A binder for this site has to cover exposed valine and leucine side chains while also accommodating the lysine, arginine and backbone polar groups around them, which are costly to strip of water without offering a partner. The target is a bacterial secretion system C-terminal sorting domain-containing protein, and the binder is a helical minibinder of 91 residues. All structures and outcomes here are computed predictions, with no measured affinity behind them.

Target sequence: MSAPMSALFIRRITGTHGRSMYTLDLSVLTGVASPTRAAPVSFTLQQNYPNPFNPATAISYSVNREAFVQLMVFDVLGRKVATLVNERLPAGSYQALFNGEGLASGVYWYRLQAGDQSMQKKMVLVR

Starting binder: DPISKEEFEEIVKFLSKEYGMDEKEVKNVFESGDKKKLKKFLKKFEKKINKKYGGKYSEPFENIFEMFDELSFEDLKNIVLNFIKEIKKAQ

Modelled complex:
């Protein structure tokens, strides 16, 4: 019938400005009785929270395989204003903190890239 | 982050000189506190800049329009003025 769902892993690492955080949560199982298998991790990029933000926000994302990961922030005209992640990461779920201090109120966007996979979303800074 | 009086005057002159927008009318919009006036101004500006640059700025304008109901006049004013300031810098 249906295959059992793997456990959802959320791992959290707290670090400095421009860093990625991830969280492992073994408490969320859908259709799976056993916690012995990791949940499938998909390639996802979530809407930042809070949004609108002032001056800081969190960007949650996940990668489905080990890859060189870039998470970059751009202004409304497409100019890069920050690099939040620029490193090889294992498959997993992560959170990056973005501090918009020094940036003007406006619409910004962020792009997650992992190998040949890419997603982007927009966010609103109100100071 | 607020646009200074000097920067605002530079933006008003830029809009007048490059896009033929009346300086008094522009100032009235940004001093009005009226989101309807600000939205109407922004649509007028979009038409003028699209004539000059085609659809280059269409997505930025759409992104701002989506926020109008959610944001105060003062927040929208700052966002729009900073947007015009960045367009001015890019030219």
């Amino acid at each position: 019938m249906s295959a059992p769902m793997s456990a959802l892993f959320i791992r959290r690492i707290t670090g400095t400005h421009g860093r990625s955080m991830y969280t492992l949560d073994l408490s969320v199982l859908t259709g799976v009785a056993s916690p012995t298998r990791a949940a499938p991790v998909s390639f996802t990029l979530q809407q930042n929270y809070p949004n609108p933000f002032n001056p800081a926000t969190a960007i949650s994302y996940s990668v489905n395989r080990e890859a060189f990961v870039q998470l970059m922030v751009f202004d409304v005209l497409g100019r890069k204003v920050a690099t939040l992640v620029n490193e090889r990461l294992p498959a997993g779920s992560y959170q990056a903190l973005f501090n918009g201090e020094g940036l003007a109120s406006g619409v910004y966007w962020y792009r997650l890239q992992a190998g040949d996979q890419s997603m982007q979303k927009k966010m609103v800074l109100v100071r | 982050d607020p646009i200074s009086k000097e920067e605002f005057e530079e933006i008003v002159k830029f809009l007048s000189k490059e896009y033929g927008m009346d300086e008094k009318e522009v100032k009235n919009v940004f001093e009005s506190g009226d989101k309807k006036k600000l939205k109407k101004f922004l649509k007028k500006f979009e038409k003028k800049i699209n004539k000059k640059y085609g659809g280059k700025y269409s997505e930025p304008f759409e992104n701002i329009f989506e926020m109008f109901d959610e944001l105060s006049f003062e927040d929208l004013k700052n966002i729009v003025l900073n947007f015009i300031k960045e367009i001015k810098k890019a030219q």

The starting design, which meets the target mainly through helices 4 and 5, serves as the current lead until a variant improves on it. Mutated residues always belong to the binder.

The first variant is Asn63→Ala, in helix 4, where the asparagine rests against target Val107 and Lys122 and hydrogen bonds to the lysine. The mutation is predicted to be harmless but brings no gain, so it is not kept. Alanine still touches both residues, suggesting that the hydrogen bond adds little.

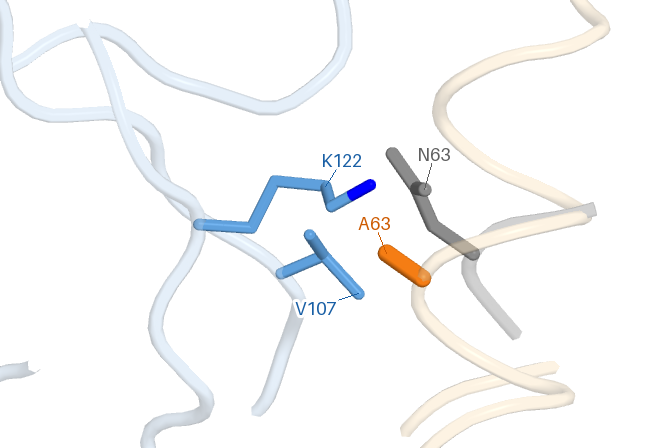
Asn63→Ala beside target Val107 and Lys122, with the old side chain in gray, the new one in orange and target residues in blue. In every panel, a dashed line is a polar contact in that particular model; the text goes by what most predictions agree on, which may be fewer bonds.

Ile11→Tyr changes a helix 1 residue that makes no lasting contact with the target. The calculation is indifferent, and the lead stands. Tyrosine also stays clear of the target, which probably explains the lack of effect.

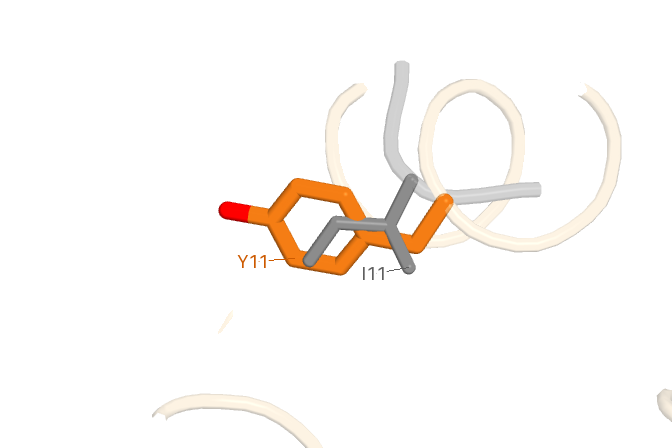
Ile11→Tyr, with no target residue close enough to draw.

Asn78→Lys, in helix 5, replaces a side chain that only grazes target Ser105. This variant is favored by the calculation and becomes the current lead. The lysine hydrogen bonds to the backbone of target Arg127, while binder Asn63 loses its hydrogen bond to Lys122. A long, flexible donor plausibly reaches an acceptor that asparagine cannot.

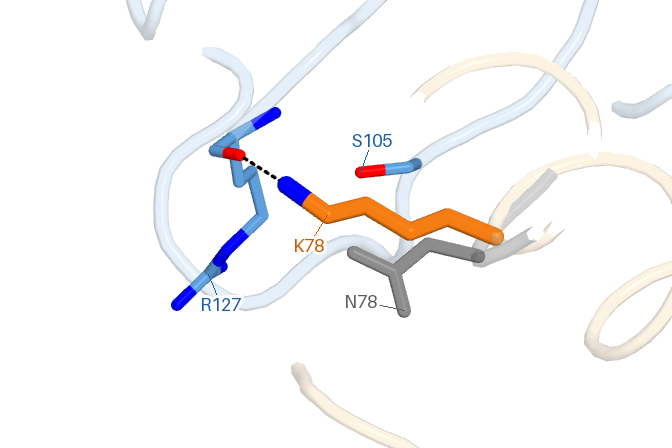
Asn78→Lys with target Ser105 and Arg127.

Asn82→Asp alters a helix 5 residue that lies against target Ala104 and hydrogen bonds to the backbone of Ser105. It is predicted to be very harmful and is dropped. The variant has no reliable modelled placement, so new contacts cannot be read. Aspartate has nearly the same shape, but the loss of the amide donor, or a charge set against the backbone, may be the problem.

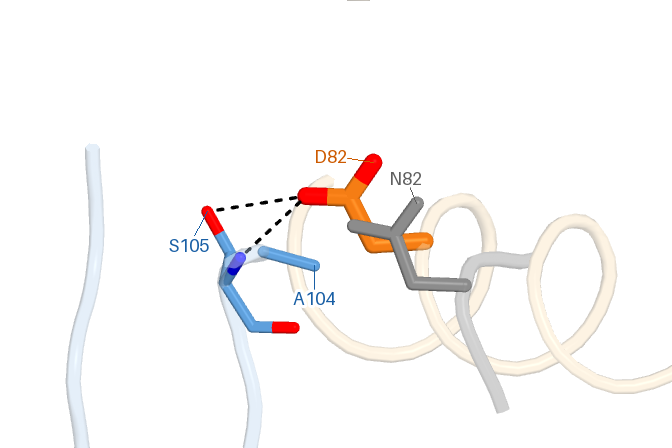
Asn82→Asp with target Ala104 and Ser105.

Asp1→Trp/Pro60→Phe/Asn82→Trp introduces aromatic rings at three sites. In the lead, the terminal Asp1 hydrogen bonds to the target's Ser105 backbone and touches Arg127, Pro60 in helix 4 meets target Val76, and Asn82 holds its Ala104 and Ser105 contacts. The calculation strongly disfavors the set, which is discarded. No convincing complex emerges. Losing the hydrogen bonds to Ser105 could contribute, but the mutations cannot be judged separately.

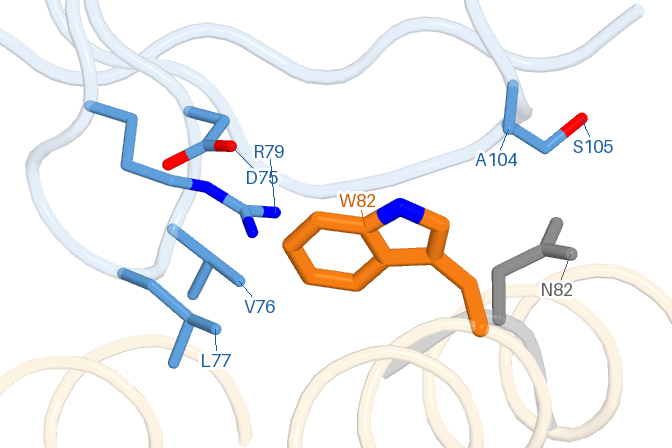
Asn82→Trp, with the variant laid onto the earlier design's pose, near target Val76, Leu77, Ala104 and Ser105.

Asp75→Phe replaces a helix 5 carboxylate that sits against target Val126. A large harmful effect is predicted, and aspartate stays. Phenylalanine still meets Val126, but binder Ile79 loses contact with target Ser105. Although a ring seems a natural partner for valine, its bulk may push this part of the helix out of place.

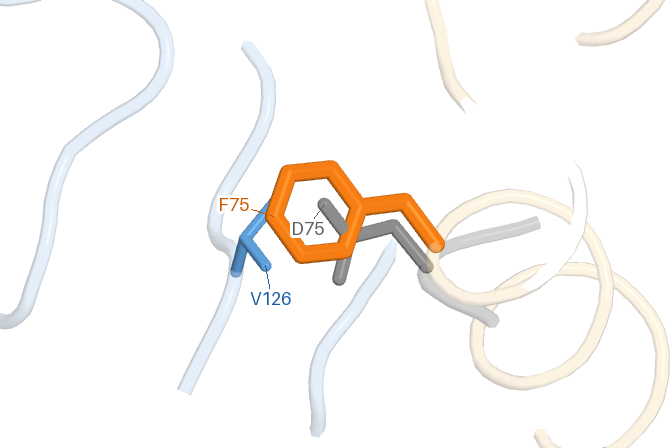
Asp75→Phe with target Val126.

Glu86→Leu, further along helix 5, removes a salt bridge to target Arg79. The mutation is predicted to be helpful and is carried forward into the current lead. Leucine nestles against target Leu77. That nonpolar contact may be worth more than an exposed ion pair, and removing the glutamate may also ease repulsion from the target's own Asp75.

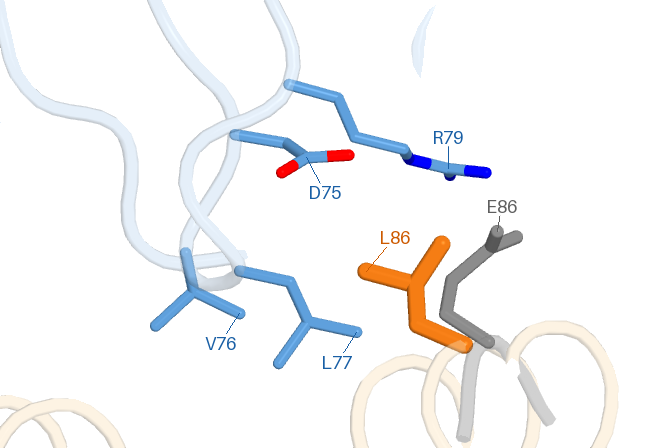
Glu86→Leu with target Asp75, Val76, Leu77 and Arg79.

Asn63→Ala is now tested on this lead, where the asparagine touches target Lys122 without a hydrogen bond. It again comes out as harmless in the prediction and is not adopted. Alanine preserves the Lys122 contact, so the amide appears dispensable.

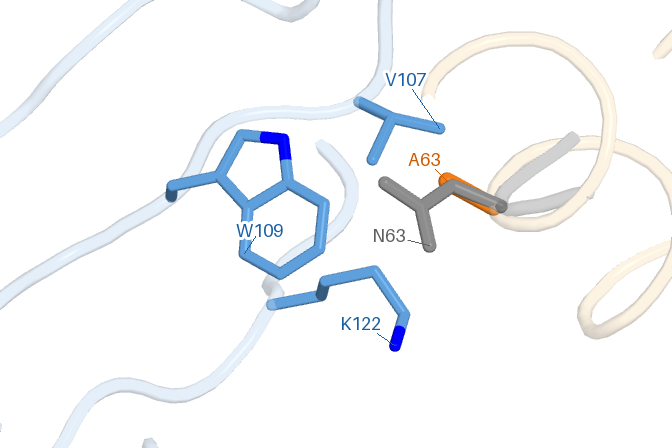
Asn63→Ala with target Val107, Trp109 and Lys122.

Met67→Asn shortens a helix 4 side chain that leans on target Val124. The calculation neither favors nor disfavors it, leaving the lead unchanged. Asparagine only brushes target Val107 and Val124, which implies that the methionine contact contributes little.

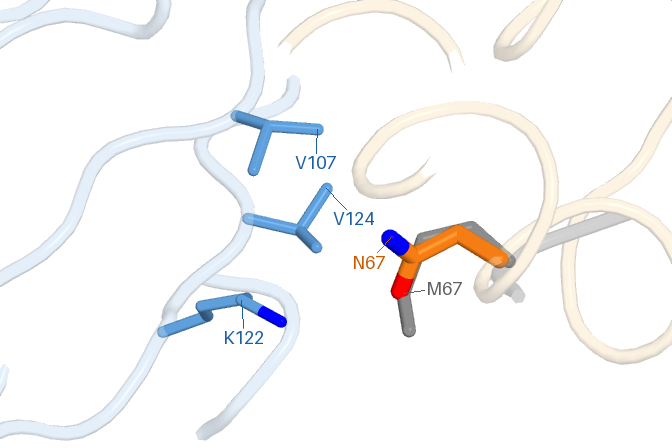
Met67→Asn with target Val107, Lys122 and Val124.

Val12→Ile adds a methyl group in helix 1, at a position with no persistent target contact. Predicted to be harmless, it offers no advantage and is left out. Isoleucine likewise stays away from the interface, so a neutral result is unsurprising.

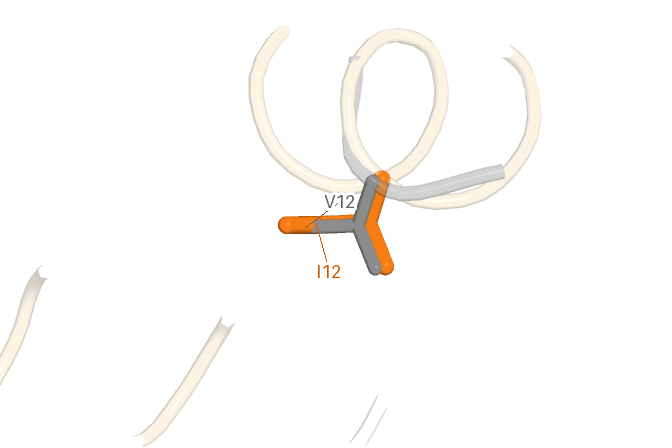
Val12→Ile, with no target residue within drawing range.

Pro60→Phe is made alone, at a point where the lead's proline contacts target Val76 and Leu77. It is heavily disfavored by the calculation and is set aside. The ring meets target Val107 instead, binder Asn63 also moves against Val107, and Met67 gains contact with target Asn51 and Pro52. The salt bridge from binder Glu66 to target Lys122 disappears. With these neighbors, the ring seems to force helix 4 into a poorer fit.

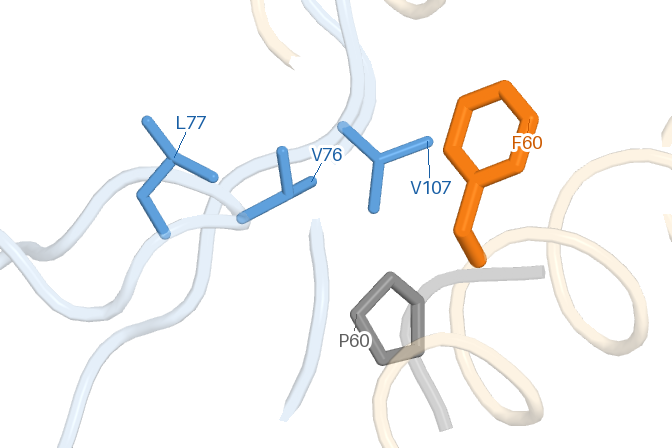
Pro60→Phe with target Val76, Leu77 and Val107.

Lys78→His/Asn82→Leu/Ile87→Tyr reworks helix 5. Lys78 and Asn82 hydrogen bond to the target backbone at Arg127 and Ser105 respectively, Asn82 also touches Ala104, and Ile87 skims target Leu77. The combination is predicted to be severely harmful and is rejected. The binder cannot be placed with any certainty. No single mutation can be blamed, although this result is shared by every variant that replaces Asn82.

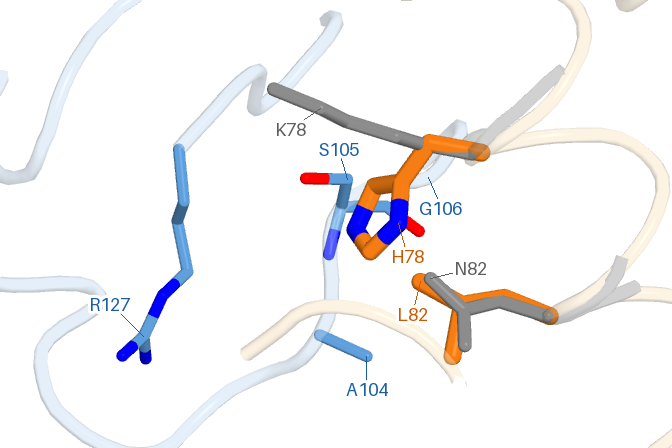
Asn82→Leu and Lys78→His, with the variant laid onto the earlier design's pose, near target Ala104, Ser105, Gly106 and Arg127.

Asn63→Asp/Asp75→Glu/Leu86→Gly changes residues that touch target Lys122, Val126 and Leu77, respectively. Together they are predicted to be harmless, and the lead remains. Asp63 forms a salt bridge with Lys122, hydrogen bonds to target Trp109 and reaches Val76, while Glu75 stays on Val126. Gly86 retains only faint contact with target Leu77 and Arg79, but binder Phe83 and Ile87 close in on Leu77. These gains may offset the missing leucine.

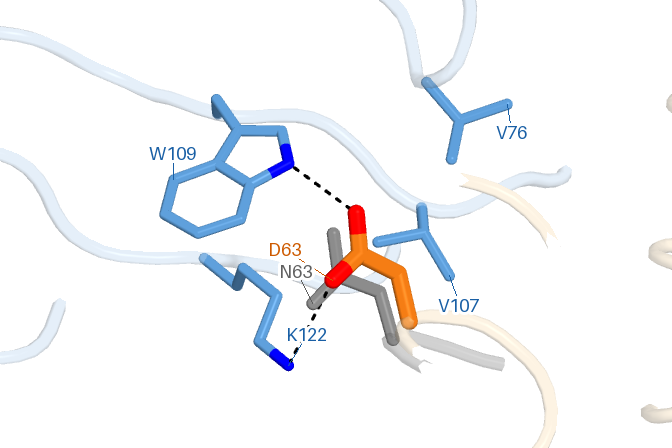
Asn63→Asp with target Val76, Val107, Trp109 and Lys122.

Asp75→Glu by itself lengthens the acidic side chain next to target Val126. The calculation shows no real preference, so aspartate is retained. Glutamate keeps the same contact, suggesting room for a slightly longer, flexible acid where phenylalanine fared badly.

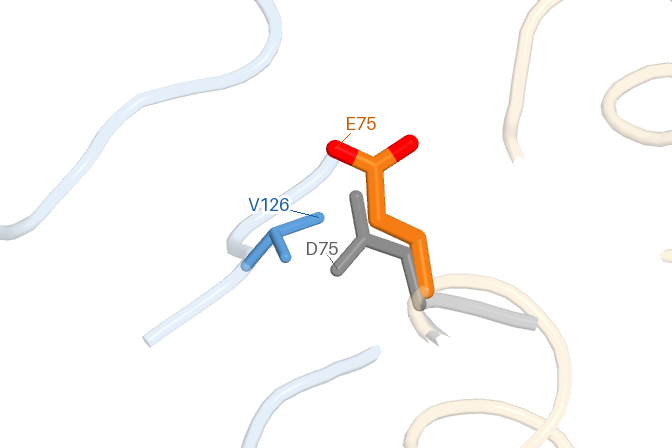
Asp75→Glu with target Val126.

Glu59→Leu removes a charge from helix 4, at a residue in marginal contact with target Gln120. The variant is predicted to be very harmful and goes no further. Leucine hardly reaches target Lys122. Binder Ser58 gains a hydrogen bond to that lysine while Glu66 loses its salt bridge to it, Pro60 trades target Leu77 for Val107, and Asn63 also meets Val107. The glutamate's own contact does not explain so large an effect, though its charge may help position the helix near Lys122.

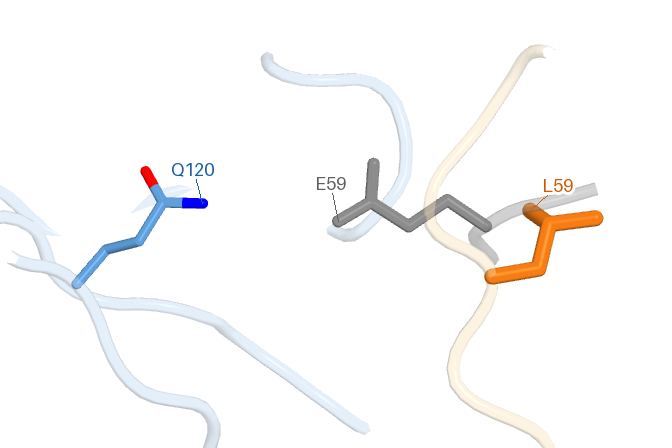
Glu59→Leu with target Gln120.

Tyr57→Glu/Leu86→Asn/Ala90→Pro changes residues around target Leu77, which Tyr57 in helix 4 and Leu86 press against and Ala90 in helix 5 touches lightly. The calculation disfavors this by a wide margin, and the lead is kept. Glu57 has no stable target contact, Asn86 hydrogen bonds to target Arg79, Pro90 just grazes Arg79, and binder Pro60 loses Leu77. Uncovering Leu77 is a likely cost, and proline may disturb the helix end, but neither effect is isolated.

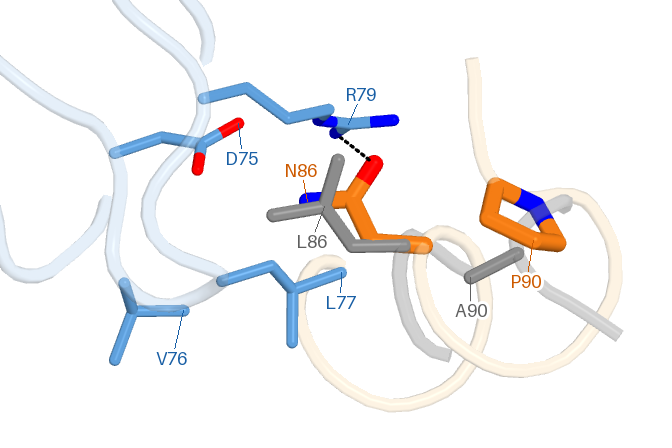
Leu86→Asn and Ala90→Pro with target Asp75, Val76, Leu77 and Arg79.

Pro60→Phe/Asn63→Ala/Met67→Asn combines mutations along one face of helix 4. In the lead, Pro60 touches target Val76 and Leu77, Asn63 touches Lys122, and Met67 touches Val124. The combination is predicted to be helpful and becomes the current lead. Phe60 spans Val76 and Val107, Ala63 meets Val107 and Lys122, and Asn67 rests on target Pro52. Binder Ile64 gains Val107, Glu59 settles against Lys122, and Glu62 forms a salt bridge with it, while Asn82 loses contact with target Ala104. None of these mutations helps alone, so the benefit appears cooperative: smaller residues at 63 and 67 may let the helix settle around the new ring.

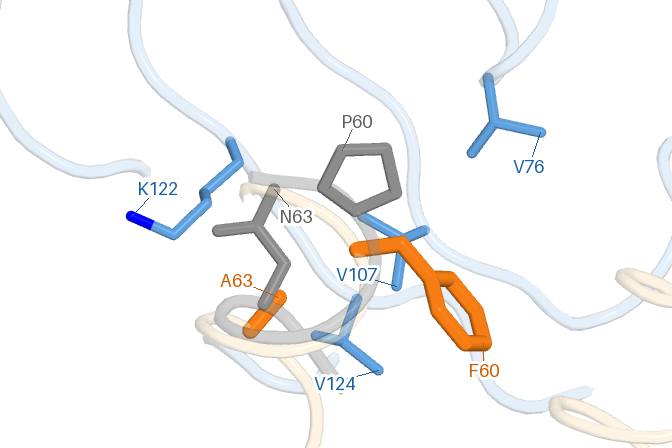
Asn63→Ala and Pro60→Phe, with the old binder laid onto the new pose, near target Val76, Val107, Lys122 and Val124.

The best design overall carries Pro60→Phe/Asn63→Ala/Met67→Asn/Asn78→Lys/Glu86→Leu. The calculation strongly favors it over the start and models its interface with confidence.

Final binder: DPISKEEFEEIVKFLSKEYGMDEKEVKNVFESGDKKKLKKFLKKFEKKINKKYGGKYSEFFEAIFENFDELSFEDLKKIVLNFIKLIKKAQ

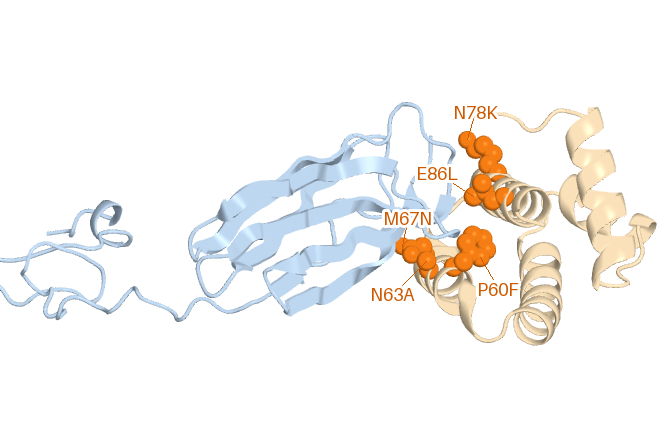
The whole final complex, with the target in pale blue, the binder in pale orange and side chains that differ from the start as orange spheres.

Against this target, the predictions favor nonpolar cover for Val76, Leu77 and Val107. Binder Tyr57, Leu86 and Ala90 surround Leu77, Phe83 meets Val76, and Phe60, Ala63 and Ile64 cover Val107. The ring at 60 is favored only in company with Ala63 and Asn67, and leucine is preferred to glutamate at 86 despite the lost salt bridge.

The target's exposed backbone appears to want hydrogen bond partners: asparagine at binder position 82 for Ser105, supported by Asp1, and lysine at 78 for Arg127, with Ile79 lying against Ser105 and Gly106. Acidic residues suit the area around target Lys122, where binder Glu59 and Glu62 sit, and either aspartate or glutamate serves at 75 beside target Val126. The predictions argue against replacing Asn82, placing a bulky ring at 75, exchanging Glu59 for leucine, adding Phe60 alone, or stripping several nonpolar contacts from target Leu77 at once.